Mutations in a minibinder against a Dyp-type peroxidase domain

The target is a Dyp-type peroxidase C-terminal domain-containing protein from Digenea.

Target sequence: MFYMASAGTENPADDDDRIEAAIDPKTGGSYVVTQKWIHNHPVIRATKEGVKEQYIGRDLKDSVELRKKPDTSHVARMVGSADFDATPKFQIVRHSQPWGTVSGDSGLFFIGYSATPVALDFMLDRMTGLGEDKKTDDLMRLTQCVTGNYWFFPSKPHLDKMVGKAGSGSSFRLWR

Starting binder sequence: GVYFLKSEKELNELMEKYSDYEILAEGYNIDSNGNPAILQLVKRTKDGKEEYKTIYIEIPKDGSFTVVVI

Modelled complex:
Amino acid sequence: MFYMASAGTENPADDDDRIEAAIDPKTGGSYVVTQKWIHNHPVIRATKEGVKEQYIGRDLKDSVELRKKPDTSHVARMVGSADFDATPKFQIVRHSQPWGTVSGDSGLFFIGYSATPVALDFMLDRMTGLGEDKKTDDLMRLTQCVTGNYWFFPSKPHLDKMVGKAGSGSSFRLWR
Amino acid sequence: GVYFLKSEKELNELMEKYSDYEILAEGYNIDSNGNPAILQLVKRTKDGKEEYKTIYIEIPKDGSFTVVVI
Repeated sequence: MFYMASAGTENPADDDDRIEAAIDPKTGGSYVVTQKWIHNHPVIRATKEGVKEQYIGRDLKDSVELRKKPDTSHVARMVGSADFDATPKFQIVRHSQPWGTVSGDSGLFFIGYSATPVALDFMLDRMTGLGEDKKTDDLMRLTQCVTGNYWFFPSKPHLDKMVGKAGSGSSFRLWR
Repeated sequence: GVYFLKSEKELNELMEKYSDYEILAEGYNIDSNGNPAILQLVKRTKDGKEEYKTIYIEIPKDGSFTVVVI
């Protein structure tokens, strides 16, 4: 899932909470989503700063979460707000990588790790308008998800190290 | 980093930079546009320190590659 501010602002704070968010305790595996987002720069440039803040749910200057924000703001859709409770409360581990091309396109590559596919499905449904309230995420006004994949990583030792810190496990060859 | 590569030669050159990484896990998929994609978790141990990365590789039919290393 896309996030304008640092991915760390929405991640669990400590290693145990990150492992709980990312690792299925039954299998030791992790469910992963990858997404490529292309930013709509003409729309972004044409959109006033205060409106972009409402779409995201954060102050663009400080990346501080807005206390009052629409229930369609990206923060409210993903994690809720004081005025909107996004129940159930799911946590995932997030990483994002900005990208740009010579042609002037740019965007974000997103990776999310979750202990359960239910959390990923719920967040995607709330973003796309397939959730119970049928509302879409205002982030979709500024950027477009152009690719997406689900994956399953089946090794607890490897996944513990991906979401927390180093360890050992089985390996596969690099692409040939 | 994100890399837009125009050939398999460029892909091999980029992946050589990670040749001291061991693949711990690898998945293969078809993305929502029908392009093959590979996701790798890789590890390097250097001077007693372990470093982990995730490598995503997208392979459109036109012979290009998109690689994301996080």

All structures are computed, and each change in binding reflects how a structure prediction model scores the variant's interface, not a measurement.

Step 1. E26I, in the binder's second strand, lowers predicted affinity. The original glutamate rests against target F172. Isoleucine might seem a natural partner for an aromatic ring, but it is shorter, branched near the backbone and uncharged, and the variant cannot be placed on the target with confidence. Which of these differences matters is unclear. The starting sequence remains the working design.

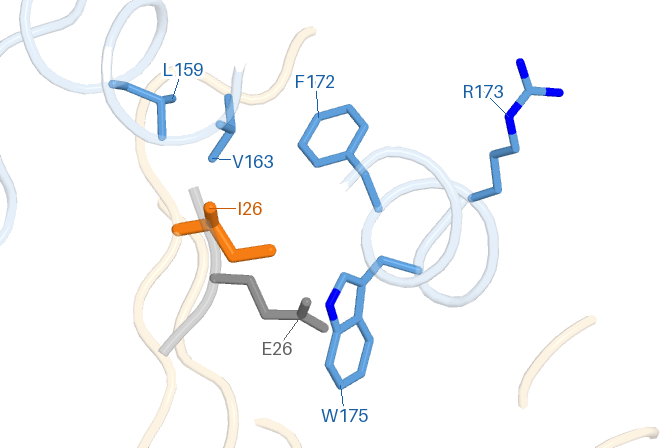
E26I near target F172 and R173, with the old side chain in gray, the new one in orange and target residues in blue. Each close-up shows one of several predicted models, with close polar atoms joined by dashes; only those that persist from model to model count as bonds in the text.

Step 2. L24K in the second strand and V69I in the fifth together give a poorer predicted binder. Binder L24 has no consistent contact with the target, and V69 only grazes target Q97. One mutation puts a charge in place of a hydrophobic side chain and the other adds a little bulk. The variant's binding mode is uncertain, and the old contacts do not explain the loss. Neither mutation is kept.

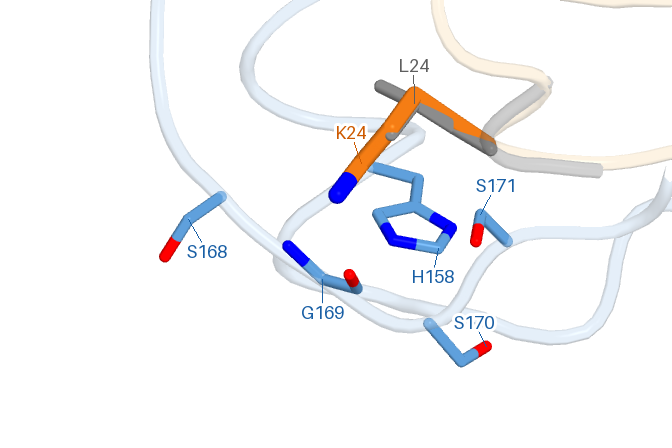
L24K near target H158, S168 and S170, with the variant superimposed on the earlier design's pose.

Step 3. E58I, in the fourth strand, is disfavored by the calculation. The glutamate lies at the fringe of the interface, just reaching target K36 and T147, and no reliable complex emerges with isoleucine. A negative charge near the lysine may be useful even without close contact. E58 stays.

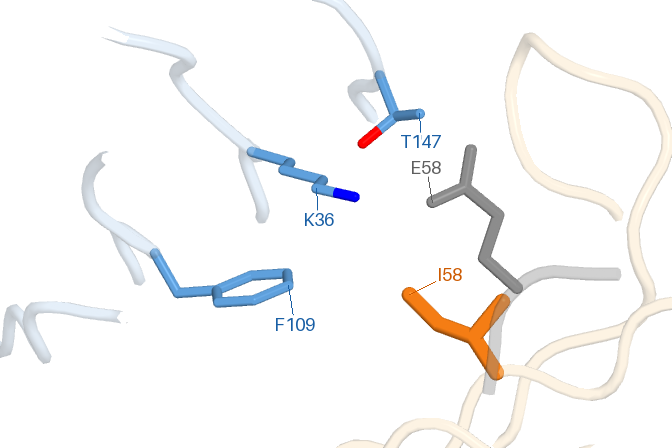
E58I with target K36, F109 and T147.

Step 4. The combination of E50R and I59V is inferior by the score. Neither binder E50, in the fourth strand, nor I59, in a loop, touches the target consistently, and the variant's placement is doubtful. E50R reverses a charge in the general vicinity of target K161 and K165, which could be repulsive, but its effect cannot be separated from that of shortening I59. The working design is unchanged.

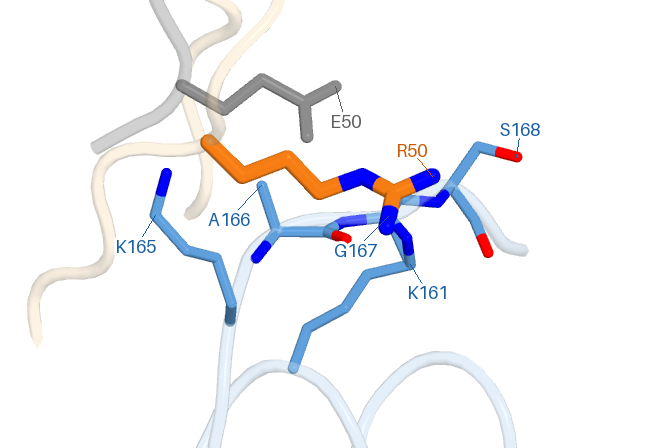
E50R near target K161 and K165, with the variant overlaid on the earlier design's pose.

Step 5. With E50Y alone, predicted affinity falls. A neutral aromatic ring replaces a carboxylate that has no regular partner on the target, and the prediction does not settle on a dependable arrangement. No specific lost contact accounts for the result, and the mutation is dropped.

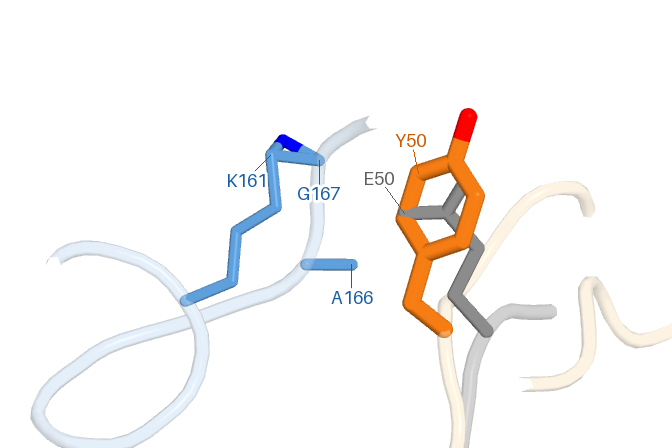
E50Y near target K161, A166 and G167, with the variant superimposed on the earlier design's pose.

Step 6. E50W is computed to be unfavorable, again with an uncertain binding mode. Arginine, tyrosine and tryptophan all remove the negative charge at this position, and all add bulk. Either could be responsible, although the contacts establish neither. The working design keeps E50.

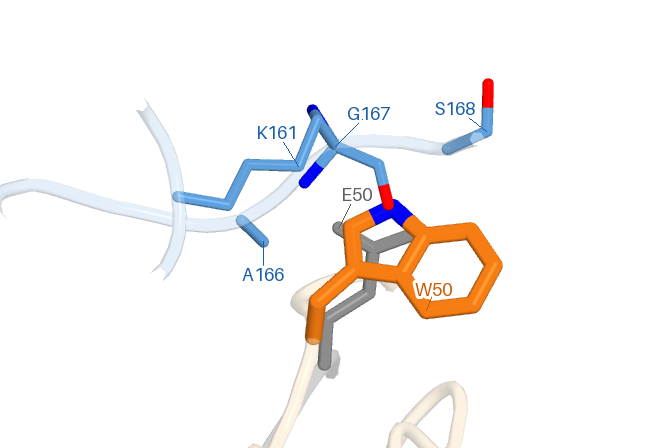
E50W near target K161, A166 and S168, with the variant overlaid on the earlier design's pose.

Step 7. F4L with N29Y gives a much poorer predicted binder. In the first strand, binder F4 lies against target W99 and T101. In the second, N29 contacts target N149 and W151 and forms a hydrogen bond to the backbone of Y150. Leucine offers less flat surface to the tryptophan, and tyrosine is unlikely to reproduce a short asparagine's bond to the backbone. The variant has no trustworthy pose, so either or both may contribute. Both are discarded.

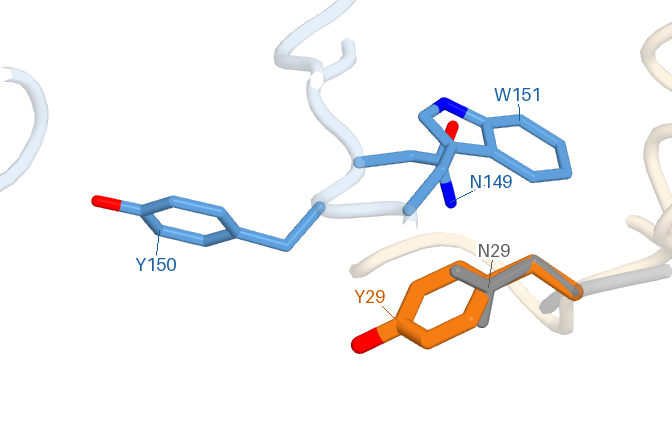
N29Y with target N149, Y150 and W151, the variant being superimposed on the earlier design's pose.

Step 8. I70M, at the end of the fifth strand, leaves predicted affinity about level. The isoleucine sits on target H95, Q97 and I111. The longer, more flexible methionine keeps these neighbors and also reaches S96 and F109. The wider contact brings no evident benefit, which suggests that isoleucine already covers this patch adequately. I70 is retained.

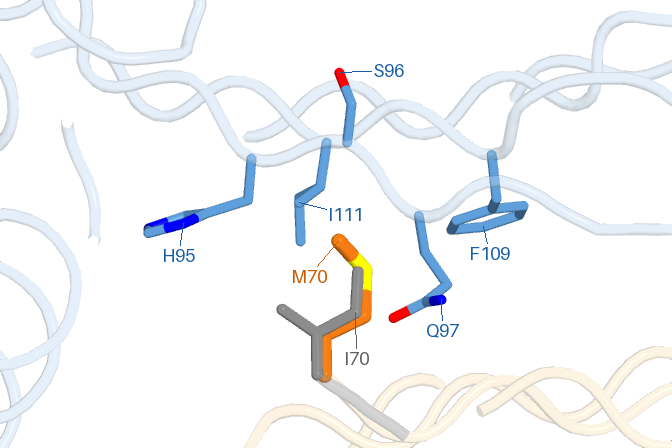
I70M with target H95, S96, Q97, F109 and I111.

Step 9. With T54E, in the fourth strand, predicted affinity rises sharply. The threonine contacts target I111 and forms a hydrogen bond to Y113. Glutamate preserves both interactions, adds a hydrogen bond to H95 and a salt bridge to K165, and lies against H95, Y113 and M162. Its length and charge appear to suit a site where polar and basic groups sit just beyond a hydrophobic surface. The binder also shifts on the target. Binder K43 now meets target H158, Y52 meets M162, and E50 forms a salt bridge with K161, while L39 leaves T34 and I70 leaves H95. The gain follows from this single mutation, but probably draws on the new pose as well as the glutamate's own bonds. The variant becomes the working design.

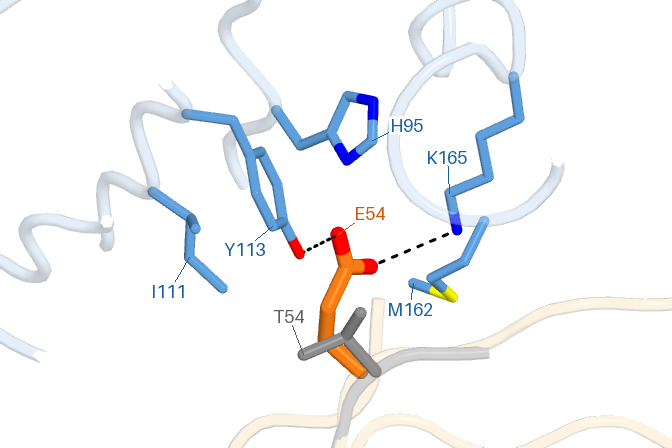
T54E with target H95, I111, Y113, M162 and K165.

Step 10. V2M in the first strand and A37V in the third are together superior by the score. Binder V2 touches target W99, and methionine extends that contact to F109. At binder position 37, alanine and valine both rest on target W151. Each mutation adds modest hydrophobic bulk beside an aromatic residue, so a closer fit is a plausible cause, though neither is tested alone. The gain comes despite the loss of hydrogen bonds from binder N33 to the backbone of target V146 and from the backbone of binder I70 to target K165. Both mutations join T54E in the working design.

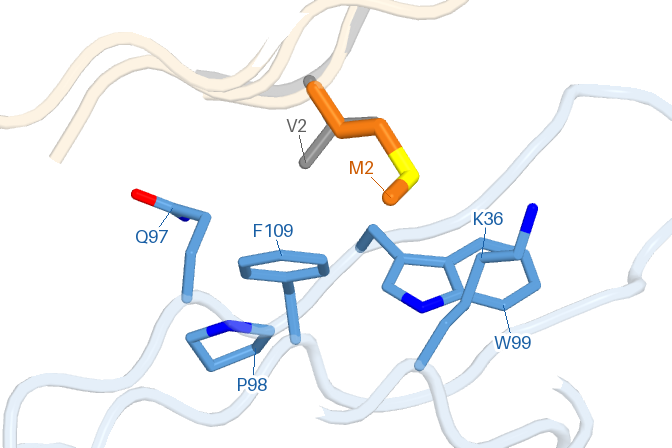
V2M with target Q97, W99 and F109.

Step 11. V37Y with I70F is strongly disfavored by the calculation. Y37 keeps the valine's contact with target W151 and adds contact and a hydrogen bond with N149. F70 keeps target S96, Q97 and I111 and adds H95 and F109. Elsewhere, however, binder N29 comes away from target N149, and the backbones of binder G1 and I30 lose their hydrogen bonds to Q97 and N149, respectively. The larger rings may be displacing useful interactions, with Y37 competing for N149, but the loss cannot be assigned to one of them. Neither is carried forward.

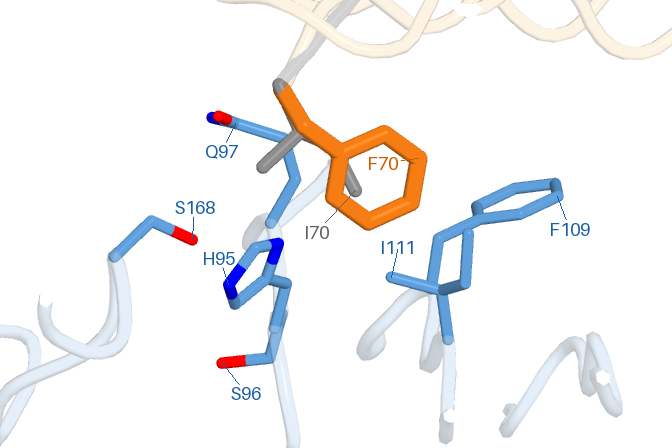
I70F with target H95, S96, Q97, F109 and I111.

Step 12. F4Y and K43E together are computed to be roughly neutral. Binder F4 rests on target W99 and T101, whereas tyrosine makes only marginal contact with W99. In the third strand, K43 lies against target H158, and glutamate forms a hydrogen bond to the same histidine. A loss at one site may offset a gain at the other, or both may matter little. The working design keeps F4 and K43.

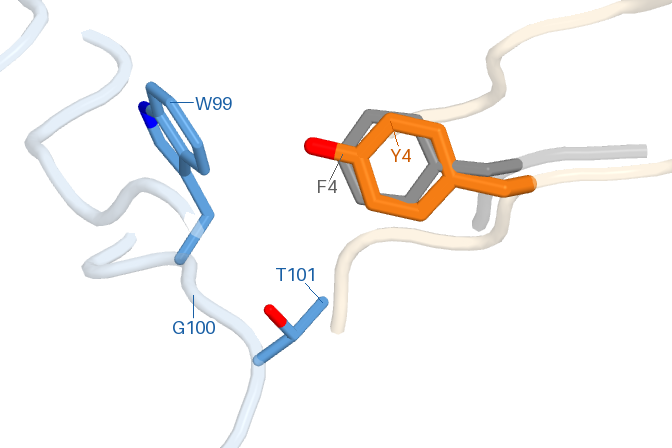
F4Y with target W99, G100 and T101.

Step 13. Y52F with E54P, both in the fourth strand, is far inferior by the score. Binder Y52 lies across target K161, M162 and K165, but F52 has no consistent partner. P54 touches only target I111, giving up the glutamate's hydrogen bonds to H95 and Y113 and its salt bridge to K165. Binder L39 and Y56 gain contacts with target I111 and T34, respectively, while I70 loses I111. The missing polar interactions are a likely cause, and proline, which lacks a backbone NH, may also disturb the strand. The pair is not kept.

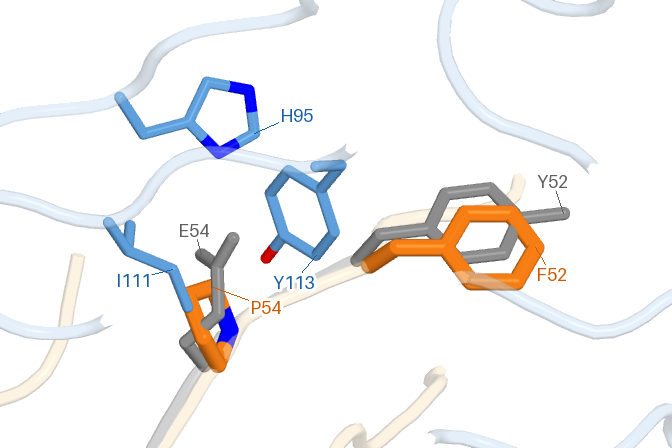
E54P and Y52F with target H95, I111 and Y113, the old binder being superimposed on the new pose.

Step 14. A25F and E26I, adjacent in the second strand, cause a large fall in predicted affinity. Binder A25 touches target F153, and phenylalanine extends the contact to P154. E26, which now only brushes F153, gives way to an isoleucine with no regular contact. These small differences do not explain so large a loss. E26I is also unfavorable alone in step 1, although in an earlier pose, so the new ring is not necessarily the cause. The working design stands.

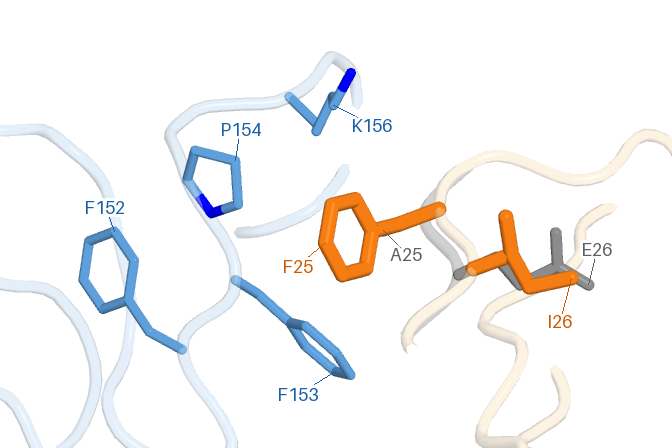
A25F and E26I with target F152, F153, P154 and K156.

Step 15. I30V with I70V makes little difference to predicted affinity. Binder residue 30, in the second strand, bonds to target N149 through its backbone, and valine does so just as isoleucine does. V70 keeps target Q97 and I111 and exchanges S96 for H95. Together with step 8, this suggests that position 70 accepts a range of nonaromatic hydrophobic side chains. Both isoleucines stay.

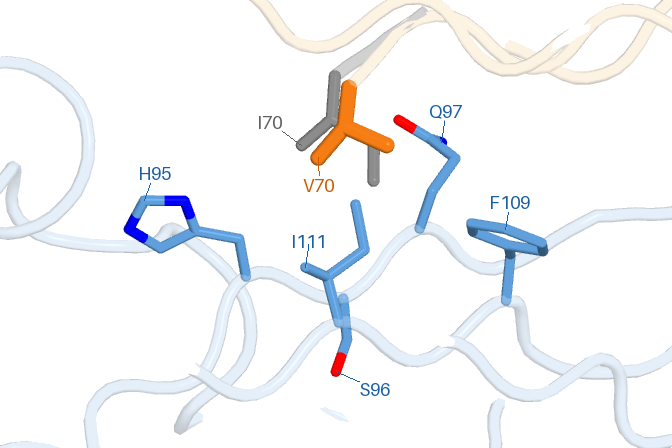
I70V with target H95, Q97 and I111.

Step 16. Y52F with E54T is computed to be highly unfavorable. Restored at position 54, threonine contacts target I111 and bonds to Y113, but lacks the glutamate's links to H95, M162 and K165. F52 barely reaches target M162 and loses the tyrosine's contacts with K161 and K165. Binder K43 leaves target H158 and I70 leaves S96, while L39 and Y56 return to T34, much as in the starting design. Since step 9 isolates the advantage of glutamate over threonine, its removal probably explains much of the loss. Y52F is never tested alone, so the value of the tyrosine hydroxyl is unresolved. Y52 and E54 are retained.

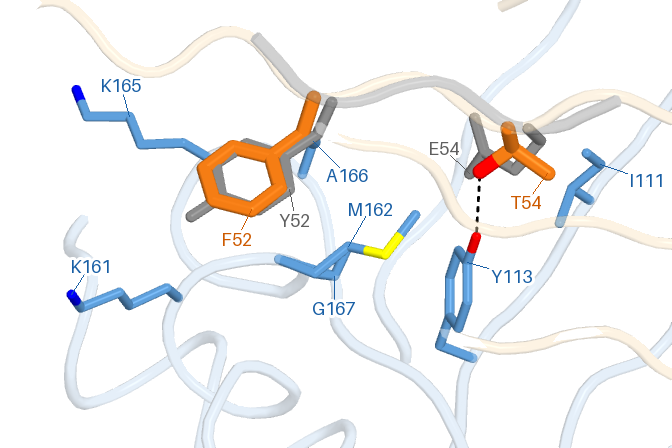
E54T and Y52F with target I111, Y113, K161, M162 and K165.

Step 17. E58Y yields a far poorer predicted binder. In the working design, E58 forms a salt bridge with target K36. Tyrosine cannot supply that charge, and the variant's position on the target becomes uncertain. Both this result and that of E58I are consistent with a preference for an acidic residue beside K36. The mutation is discarded.

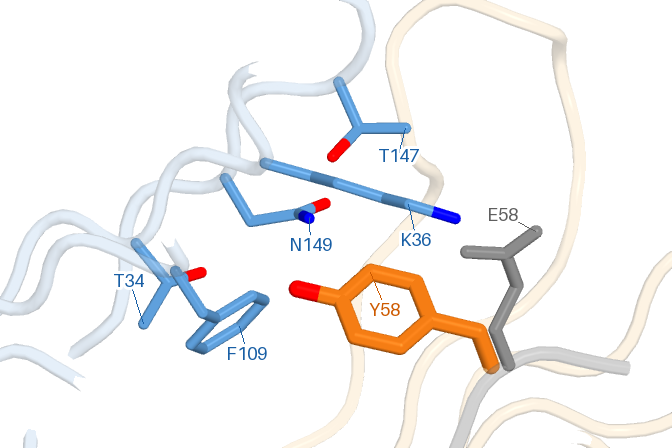
E58Y with target T34, K36, T147 and N149.

The best design overall is the one from step 10, carrying V2M, A37V and T54E. It is far superior to the starting design by the score, and its interface is predicted with confidence.

Final binder sequence: GMYFLKSEKELNELMEKYSDYEILAEGYNIDSNGNPVILQLVKRTKDGKEEYKEIYIEIPKDGSFTVVVI

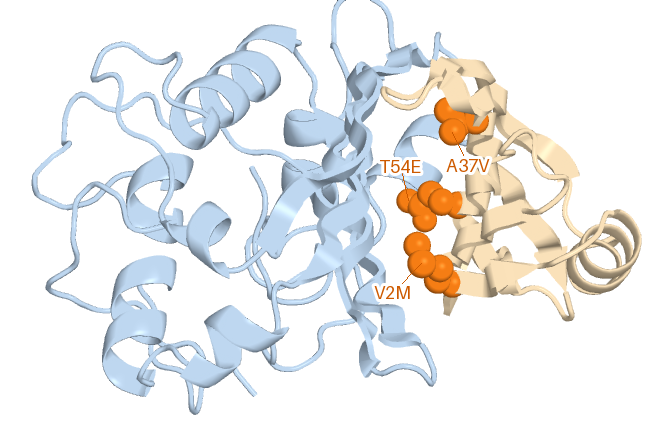
The final complex, with the target in pale blue, the binder in pale orange and the side chains that differ from the start as orange spheres.

The predictions favor a binder that covers the target's hydrophobic strand residues and places acidic side chains beside the surrounding lysines. The clearest preference is for glutamate at binder position 54, where it reaches target H95, Y113 and K165. Glutamates are also favored at binder positions 58 and 50, opposite target K36 and K161, although the replacements tried there give uncertain structures. Binder Y52 accompanies them, lying across target K161, M162 and K165.

On the hydrophobic surface, the calculation favors moderate bulk, with binder M2 against target W99 and F109 and V37 against W151, a benefit seen only for the pair. Binder position 70, over target Q97 and I111, tolerates isoleucine, methionine or valine. Binder L39, L41, Y56 and V68 complete the modelled cover of target F109, W151, F153 and M162, but are not varied. The predictions also support keeping binder N29 and the backbone hydrogen bonds from G1 and I30 to target Q97 and N149, though only through combined mutations. They disfavor removing the glutamates at binder positions 26, 50, 54 and 58, as well as the combinations that introduce large rings at positions 25, 29, 37 and 70, even where a ring touches more of the target.